Fitting a helical minibinder to UPF0122 protein D7V82_03080

The site on the bacterial UPF0122 protein D7V82_03080 posed a problem of mixed chemistry. Its helices presented leucine, valine and isoleucine close beside arginine and glutamate, so a binder had to shield hydrophobic surface from water without leaving buried charges unpaired.

The target sequence was: MMEQTRKGEGLEERIELSLLYDFYGALLKENQQRMFEASVLEDYNFTEIAEEEGISRQGAYDAIKRAAKQLRVYEEKLGLVAKFERQKELVKALHNELQGLGVPEEEERWKRVFKILEDILEE

The starting minibinder, 68 residues long, was: SSPAERKRKLREVMQVILEVLKQEKGIDPEELREAIKRIVRKLAELLGVEDEEDIEEVIQEALDEMFN

Folding the sequences together gives this model.
């Protein structure tokens, strides 16, 4: 099971699904959002979710699985998570370039450079 | 944003970085020259500057400011 698997096996998938939800969760129907959040973000089991939503345990599982598939389809088409991850890689590489040149990690100068980058990238 | 605006932002961020680099002593000039080129290209990708002529122009401007 995706969310209720053995410790360690589902962590990477839960991180992936959480990122997908950050970018695309608003595109899901409201009941899907509730169930997905309960399962993936808050770690409720399917029995608890089914009771809260007034549906069968299988129904909750199927709805959450369908929501996860929909989120992945959005990422296949839009690539926003991949773009975000690439941007993180580039910022990290930039940090390493400056550190390798001996630029001190003085908090104000570092913060100013990367604060400007963050502001520009959010546009 | 427009390509011209993205190029302006690239210059803006690069100017801040150059001011930081000017305060560092003892950086090997050849190492610094190559690092500046890599930095501009990383910033260009981050900011969406895709025109190679624009990227090379910003590289040359940065090198001129640091070394000329």
């Amino acid at each position: 099971m995706m969310e209720q698997t053995r410790k360690g096996e589902g962590l990477e998938e839960r991180i992936e699904l959480s990122l997908l939800y950050d970018f695309y969760g608003a595109l899901l129907k409201e009941n899907q959002q509730r169930m997905f959040e309960a399962s993936v973000l808050e770690d409720y089991n399917f029995t608890e979710i089914a009771e809260e939503e007034g549906i069968s345990r299988q129904g909750a599982y199927d709805a959450i699985k369908r929501a996860a598939k929909q989120l992945r389809v959005y990422e296949e088409k839009l690539g926003l998570v991949a773009k975000f991850e690439r941007q993180k890689e580039l910022v990290k590489a930039l940090h390493n370039e400056l550190q390798g040149l001996g630029v001190p990690e003085e908090e104000e100068r570092w913060k100013r450079v990367f604060k400007i980058l963050e502001d520009i990238l959010e546009e | 944003s427009s390509p011209a605006e993205r190029k302006r932002k690239l210059r803006e961020v690069m100017q801040v970085i150059l001011e930081v680099l000017k305060q560092e002593k003892g950086i090997d000039p050849e190492e610094l020259r190559e690092a500046i080129k890599r930095i501009v290209r990383k910033l260009a990708e981050l900011l969406g500057v895709e025109d190679e002529e624009d990227i090379e122009e910003v590289i040359q401007e940065a090198l001129d400011e640091m070394f000329n």

Each round made one mutation in the template, meaning the best design up to that point. All structures and effects on binding described here were computed by a predictive model, and none was measured in a laboratory.

Round 1 introduced K9R in the binder's first helix, and predicted affinity increased. Like lysine, arginine lay against target Ile120 and formed a salt bridge with Glu123, while binder Lys42 and Leu43 newly reached target Leu94. The unchanged local contacts did not explain the gain, although the second helix may have settled more closely. Arg9 entered the template.

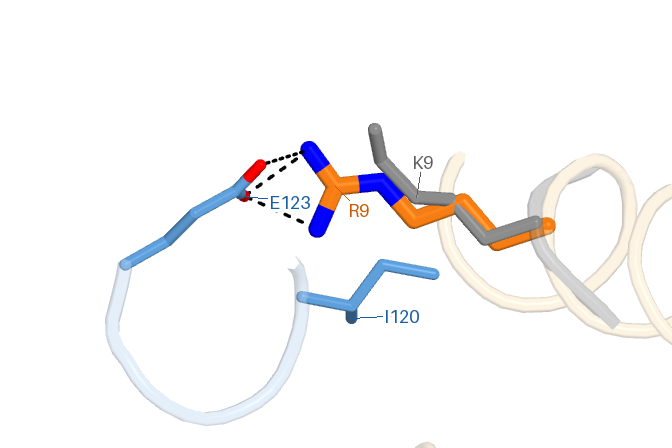
K9R is shown with the old side chain in gray, the new one in orange, and target Ile120 and Glu123 in blue. Here and below, any dashes link polar atoms that lie close in one sampled model; the text counts only contacts that most of the models share.

In round 2, E45D in the second helix was computed to be unfavorable. Aspartate kept the salt bridge to target Arg86 and the contact with Leu90, but binder Lys42 and Leu43 lost target Leu94. Holding that charge pair with a shorter side chain may have displaced the helix. Glu45 stayed.

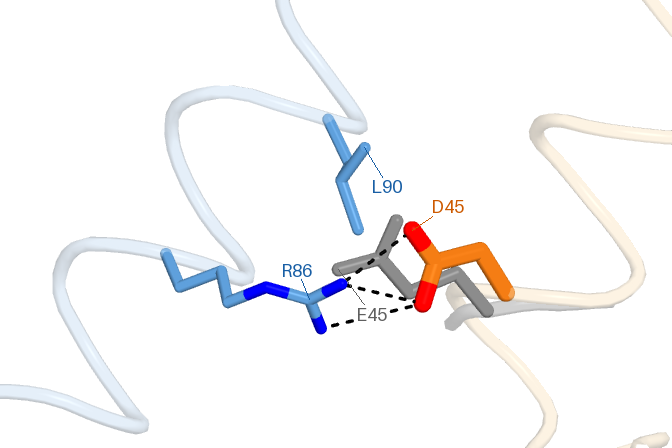
E45D is shown with target Arg86 and Leu90.

Round 3 tested E31A, also in the second helix, which was predicted to be neutral and was not kept. Glutamate had rested on target Leu101, which alanine only grazed, and binder Gln23 lost its packing against target Arg109. Neither contact appeared essential.

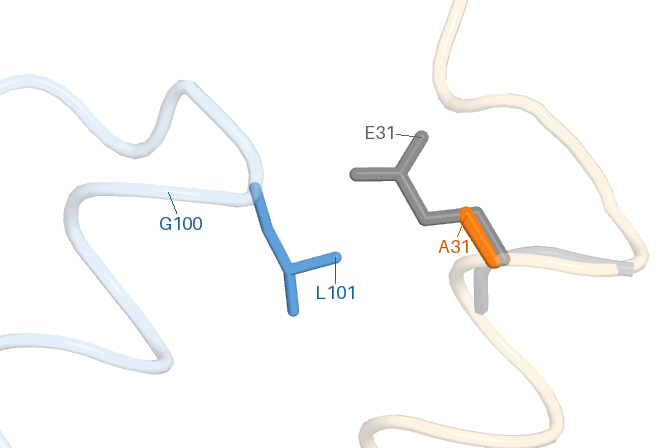
E31A is shown with target Gly100 and Leu101.

With L46S in round 4, predicted binding was weaker. Leucine in the second helix had nestled among target Gln87, Leu90, Val91 and Leu121, whereas serine scarcely reached the surface. A small polar group probably left this largely hydrophobic patch uncovered, and Leu46 was retained.

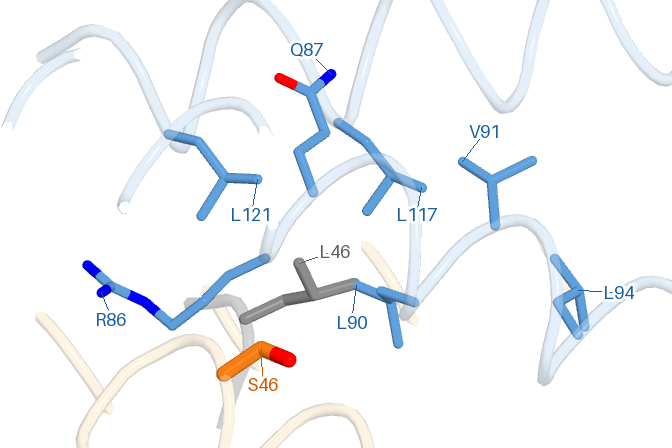
L46S is shown with target residues including Gln87, Leu90, Val91 and Leu121.

Round 5 made L43K in the same helix, a mutation predicted to be strongly deleterious. Leucine had contacted target Leu94 and Leu117. The variant could not be placed reliably on the target, so its contacts were unknown, but the cost of burying a charge among leucines was a plausible cause. It was discarded.

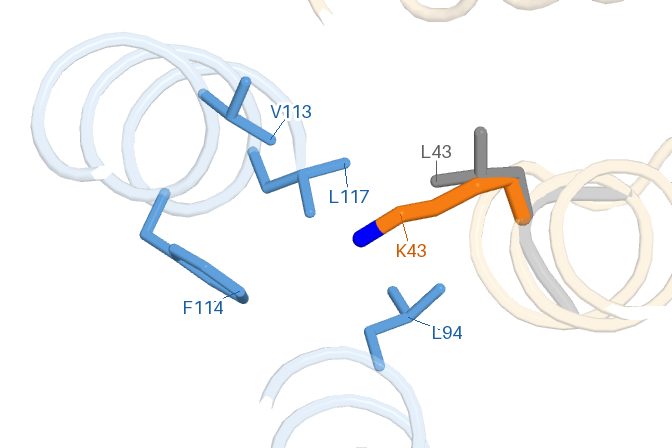
L43K is laid onto the earlier design's pose, with target Leu94, Val113, Phe114 and Leu117.

L47H, in round 6, was expected to reduce affinity and was set aside. Histidine preserved this second-helix position's contact with target Ile120, but binder Arg9 and Val13 lost target Ile120 and Leu117, respectively. The flat, more polar ring may have disturbed the neighboring packing.

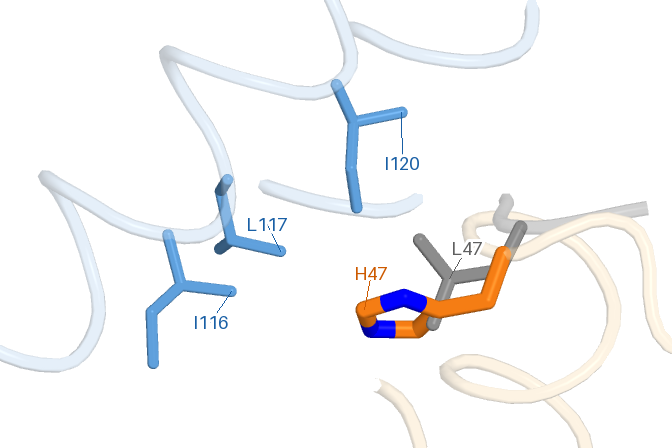
L47H is shown with target Ile116, Leu117 and Ile120.

Round 7 placed L21V in the first helix, leaving predicted affinity about the same. Leucine had only brushed target Leu98, Leu101 and Val103, and valine still skimmed both leucines, so there was apparently little to lose. The template kept Leu21.

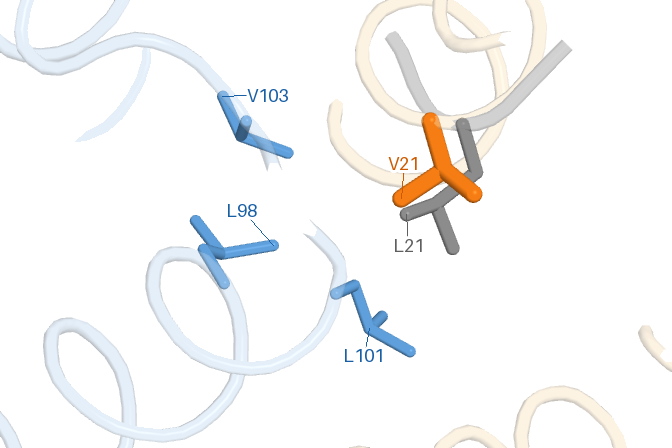
L21V is shown with target Leu98, Leu101 and Val103.

In round 8, E24L in the binder's loop was computed to be neutral. Glutamate had lain against target Val103 and Pro104, while leucine met Leu101, Gly102 and Val103. The mutation seemed to exchange comparable contacts and was not adopted.

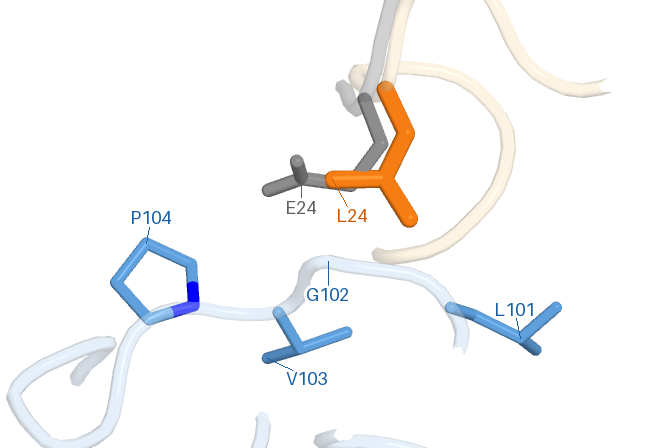
E24L is shown with target Leu101, Gly102, Val103 and Pro104.

Round 9 brought K42L to the second helix, and predicted binding was stronger. Lysine had contacted target Leu90, Ala93 and Leu94 and formed a salt bridge with Glu97. Leucine kept only Ala93 and Leu94, so added contacts could not account for the gain. A nonpolar side chain may have been cheaper to bury there, particularly with binder Arg38 available to pair with target Glu97. Leu42 joined the template.

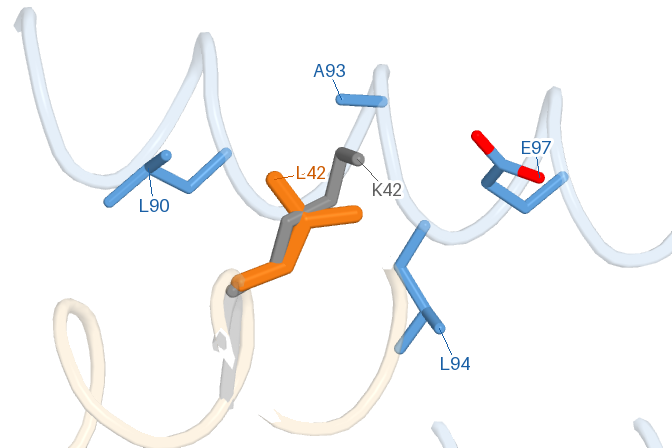
K42L is shown with target Leu90, Ala93, Leu94 and Glu97.

V13I, made in the first helix in round 10, had no appreciable effect on predicted binding. Isoleucine retained valine's contact with target Leu117 and added Ile116, but the extra hydrophobic contact brought no evident benefit. Val13 remained.

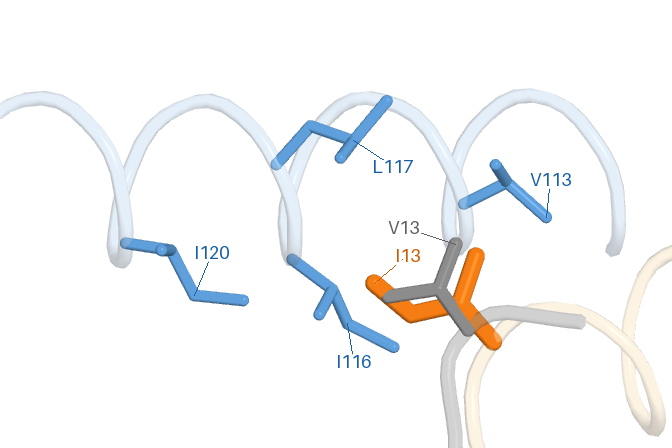
V13I is shown with target Val113, Ile116, Leu117 and Ile120.

Round 11 repeated L46S, now alongside Leu42, and predicted affinity decreased sharply. Of target Gln87, Leu90, Val91 and Leu121, serine held only Leu90. A loss in both templates suggested that this patch needed a bulky hydrophobic partner, and the mutation was again rejected.

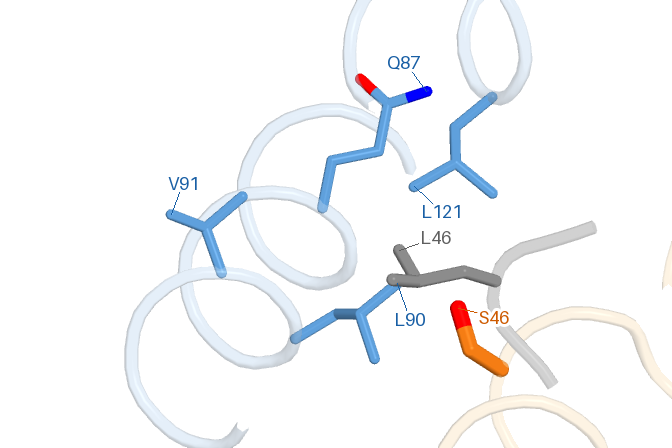
L46S is shown with target Gln87, Leu90, Val91 and Leu121.

In round 12, R9M was predicted to be neutral. Methionine stayed against target Ile120 but gave up the salt bridge to Glu123, implying that a long uncharged side chain could serve about as well. Arg9 stayed in place.

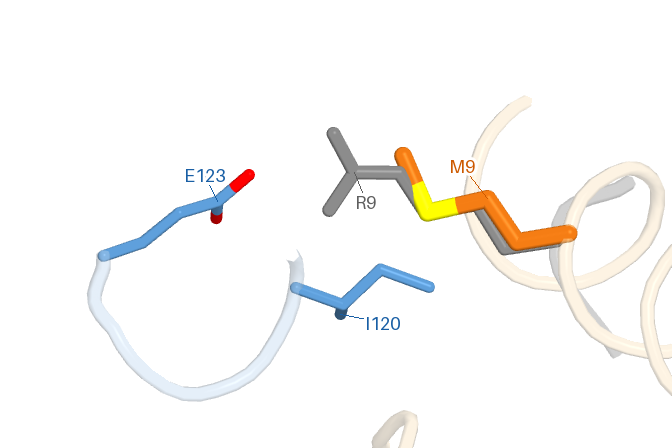
R9M is shown with target Ile120 and Glu123.

Round 13 introduced Q23D at the end of the first helix, which was computed to be highly unfavorable. Glutamine had leaned on target Arg109, and aspartate formed a salt bridge with it. That seemingly attractive pairing left the loss unexplained, although aspartate's poor helix propensity might have contributed. Gln23 was kept.

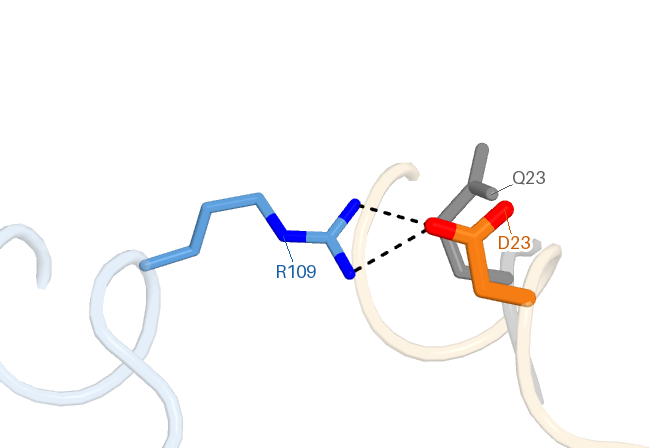
Q23D is shown with target Arg109.

V20E, in the first helix in round 14, was expected to enhance affinity. Valine had contacted target Val103 and Arg109. Glutamate lay along target Arg109, Trp110 and Val113, formed salt bridges with Arg109 and Arg112, and made a backbone hydrogen bond with Arg109. Nearby, binder Leu21 reached target Trp110, and binder Glu24 engaged target Pro104 and Arg109. Glutamate probably suited this spot because its methylene groups could pack while its carboxylate reached the arginines, outweighing packing lost by binder Arg9, Val13 and Val16. Glu20 was carried forward.

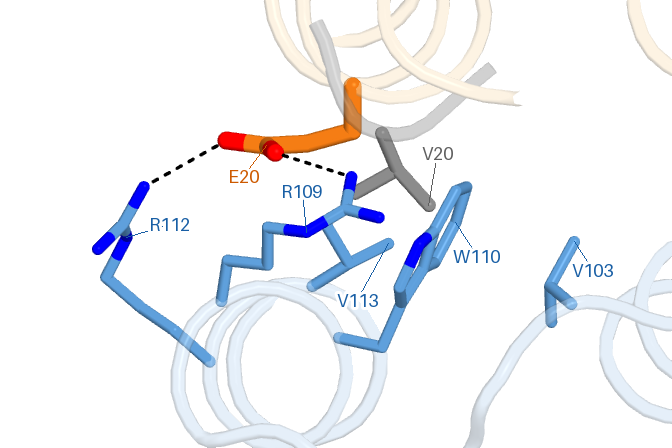
V20E is shown with target Val103, Arg109, Trp110, Arg112 and Val113.

Round 15 tested E20A, and predicted affinity decreased. Alanine still touched target Arg109, but the salt bridges and hydrogen bond at this position disappeared, together with the contacts recently gained by binder Leu21 and Glu24. This supported the inference that Glu20 organized the region, and it was retained.

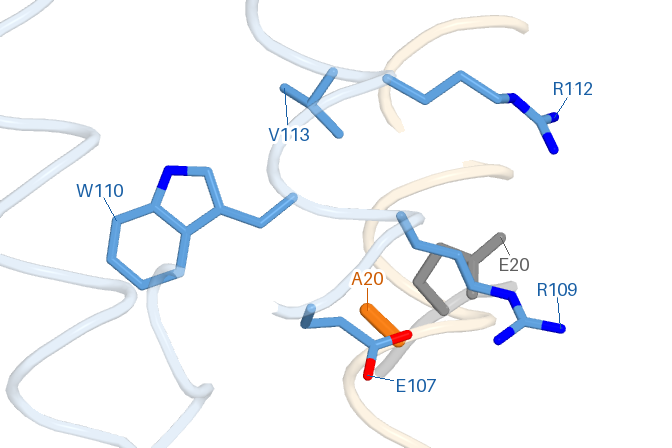
E20A is shown with target Glu107, Arg109, Trp110, Arg112 and Val113.

In round 16, R9K was predicted to be deleterious and was not kept. Either residue formed a salt bridge with target Glu123, but with lysine, binder Glu20 lost its backbone hydrogen bond to target Arg109, and binder Glu24 lost target Pro104 and a hydrogen bond to Trp110. As in round 1, the preference for arginine over lysine seemed to act indirectly.

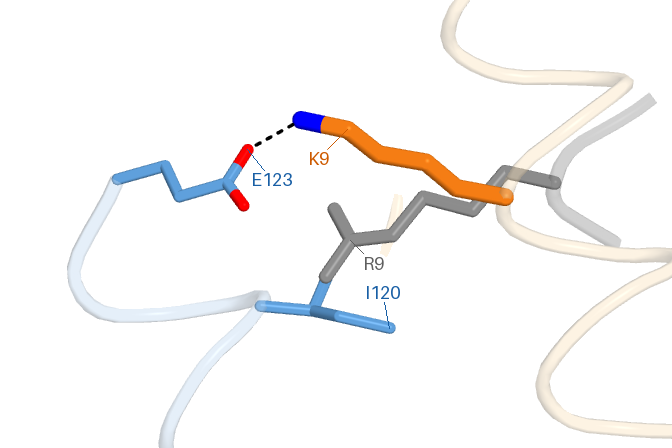
R9K is shown with target Ile120 and Glu123.

The best design overall combined K9R, K42L and V20E. Its predicted binding was far stronger than that of the starting design, and its interface was modelled with confidence.

Its sequence was: SSPAERKRRLREVMQVILEELKQEKGIDPEELREAIKRIVRLLAELLGVEDEEDIEEVIQEALDEMFN

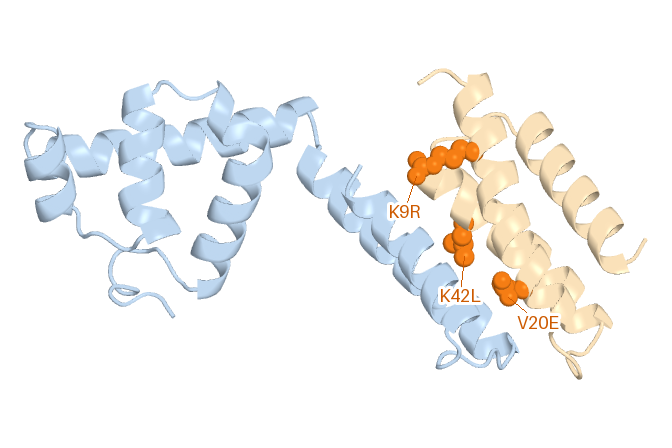
The final complex is shown with the target in pale blue, the binder in pale orange, and side chains that differ from the start as orange spheres.

Taken together, the predictions favored a leucine-rich face on the binder's second helix: Leu42 and Leu43 against target Leu94, Leu46 against target Leu90 and Val91, and Leu47 against target Ile120. Around this core they favored glutamate at binder position 20, facing target Arg109 and Arg112, and at position 45, facing target Arg86. At binder position 9, arginine fared better than lysine, and methionine about as well as arginine. Binder positions 13, 21, 24 and 31 tolerated the mutations tried, although all were tested before Glu20 altered the interface. The predictions argued against charged or polar residues at binder positions 43, 46 and 47, alanine in place of Glu20, and aspartate at 23 or 45, even where it formed a salt bridge.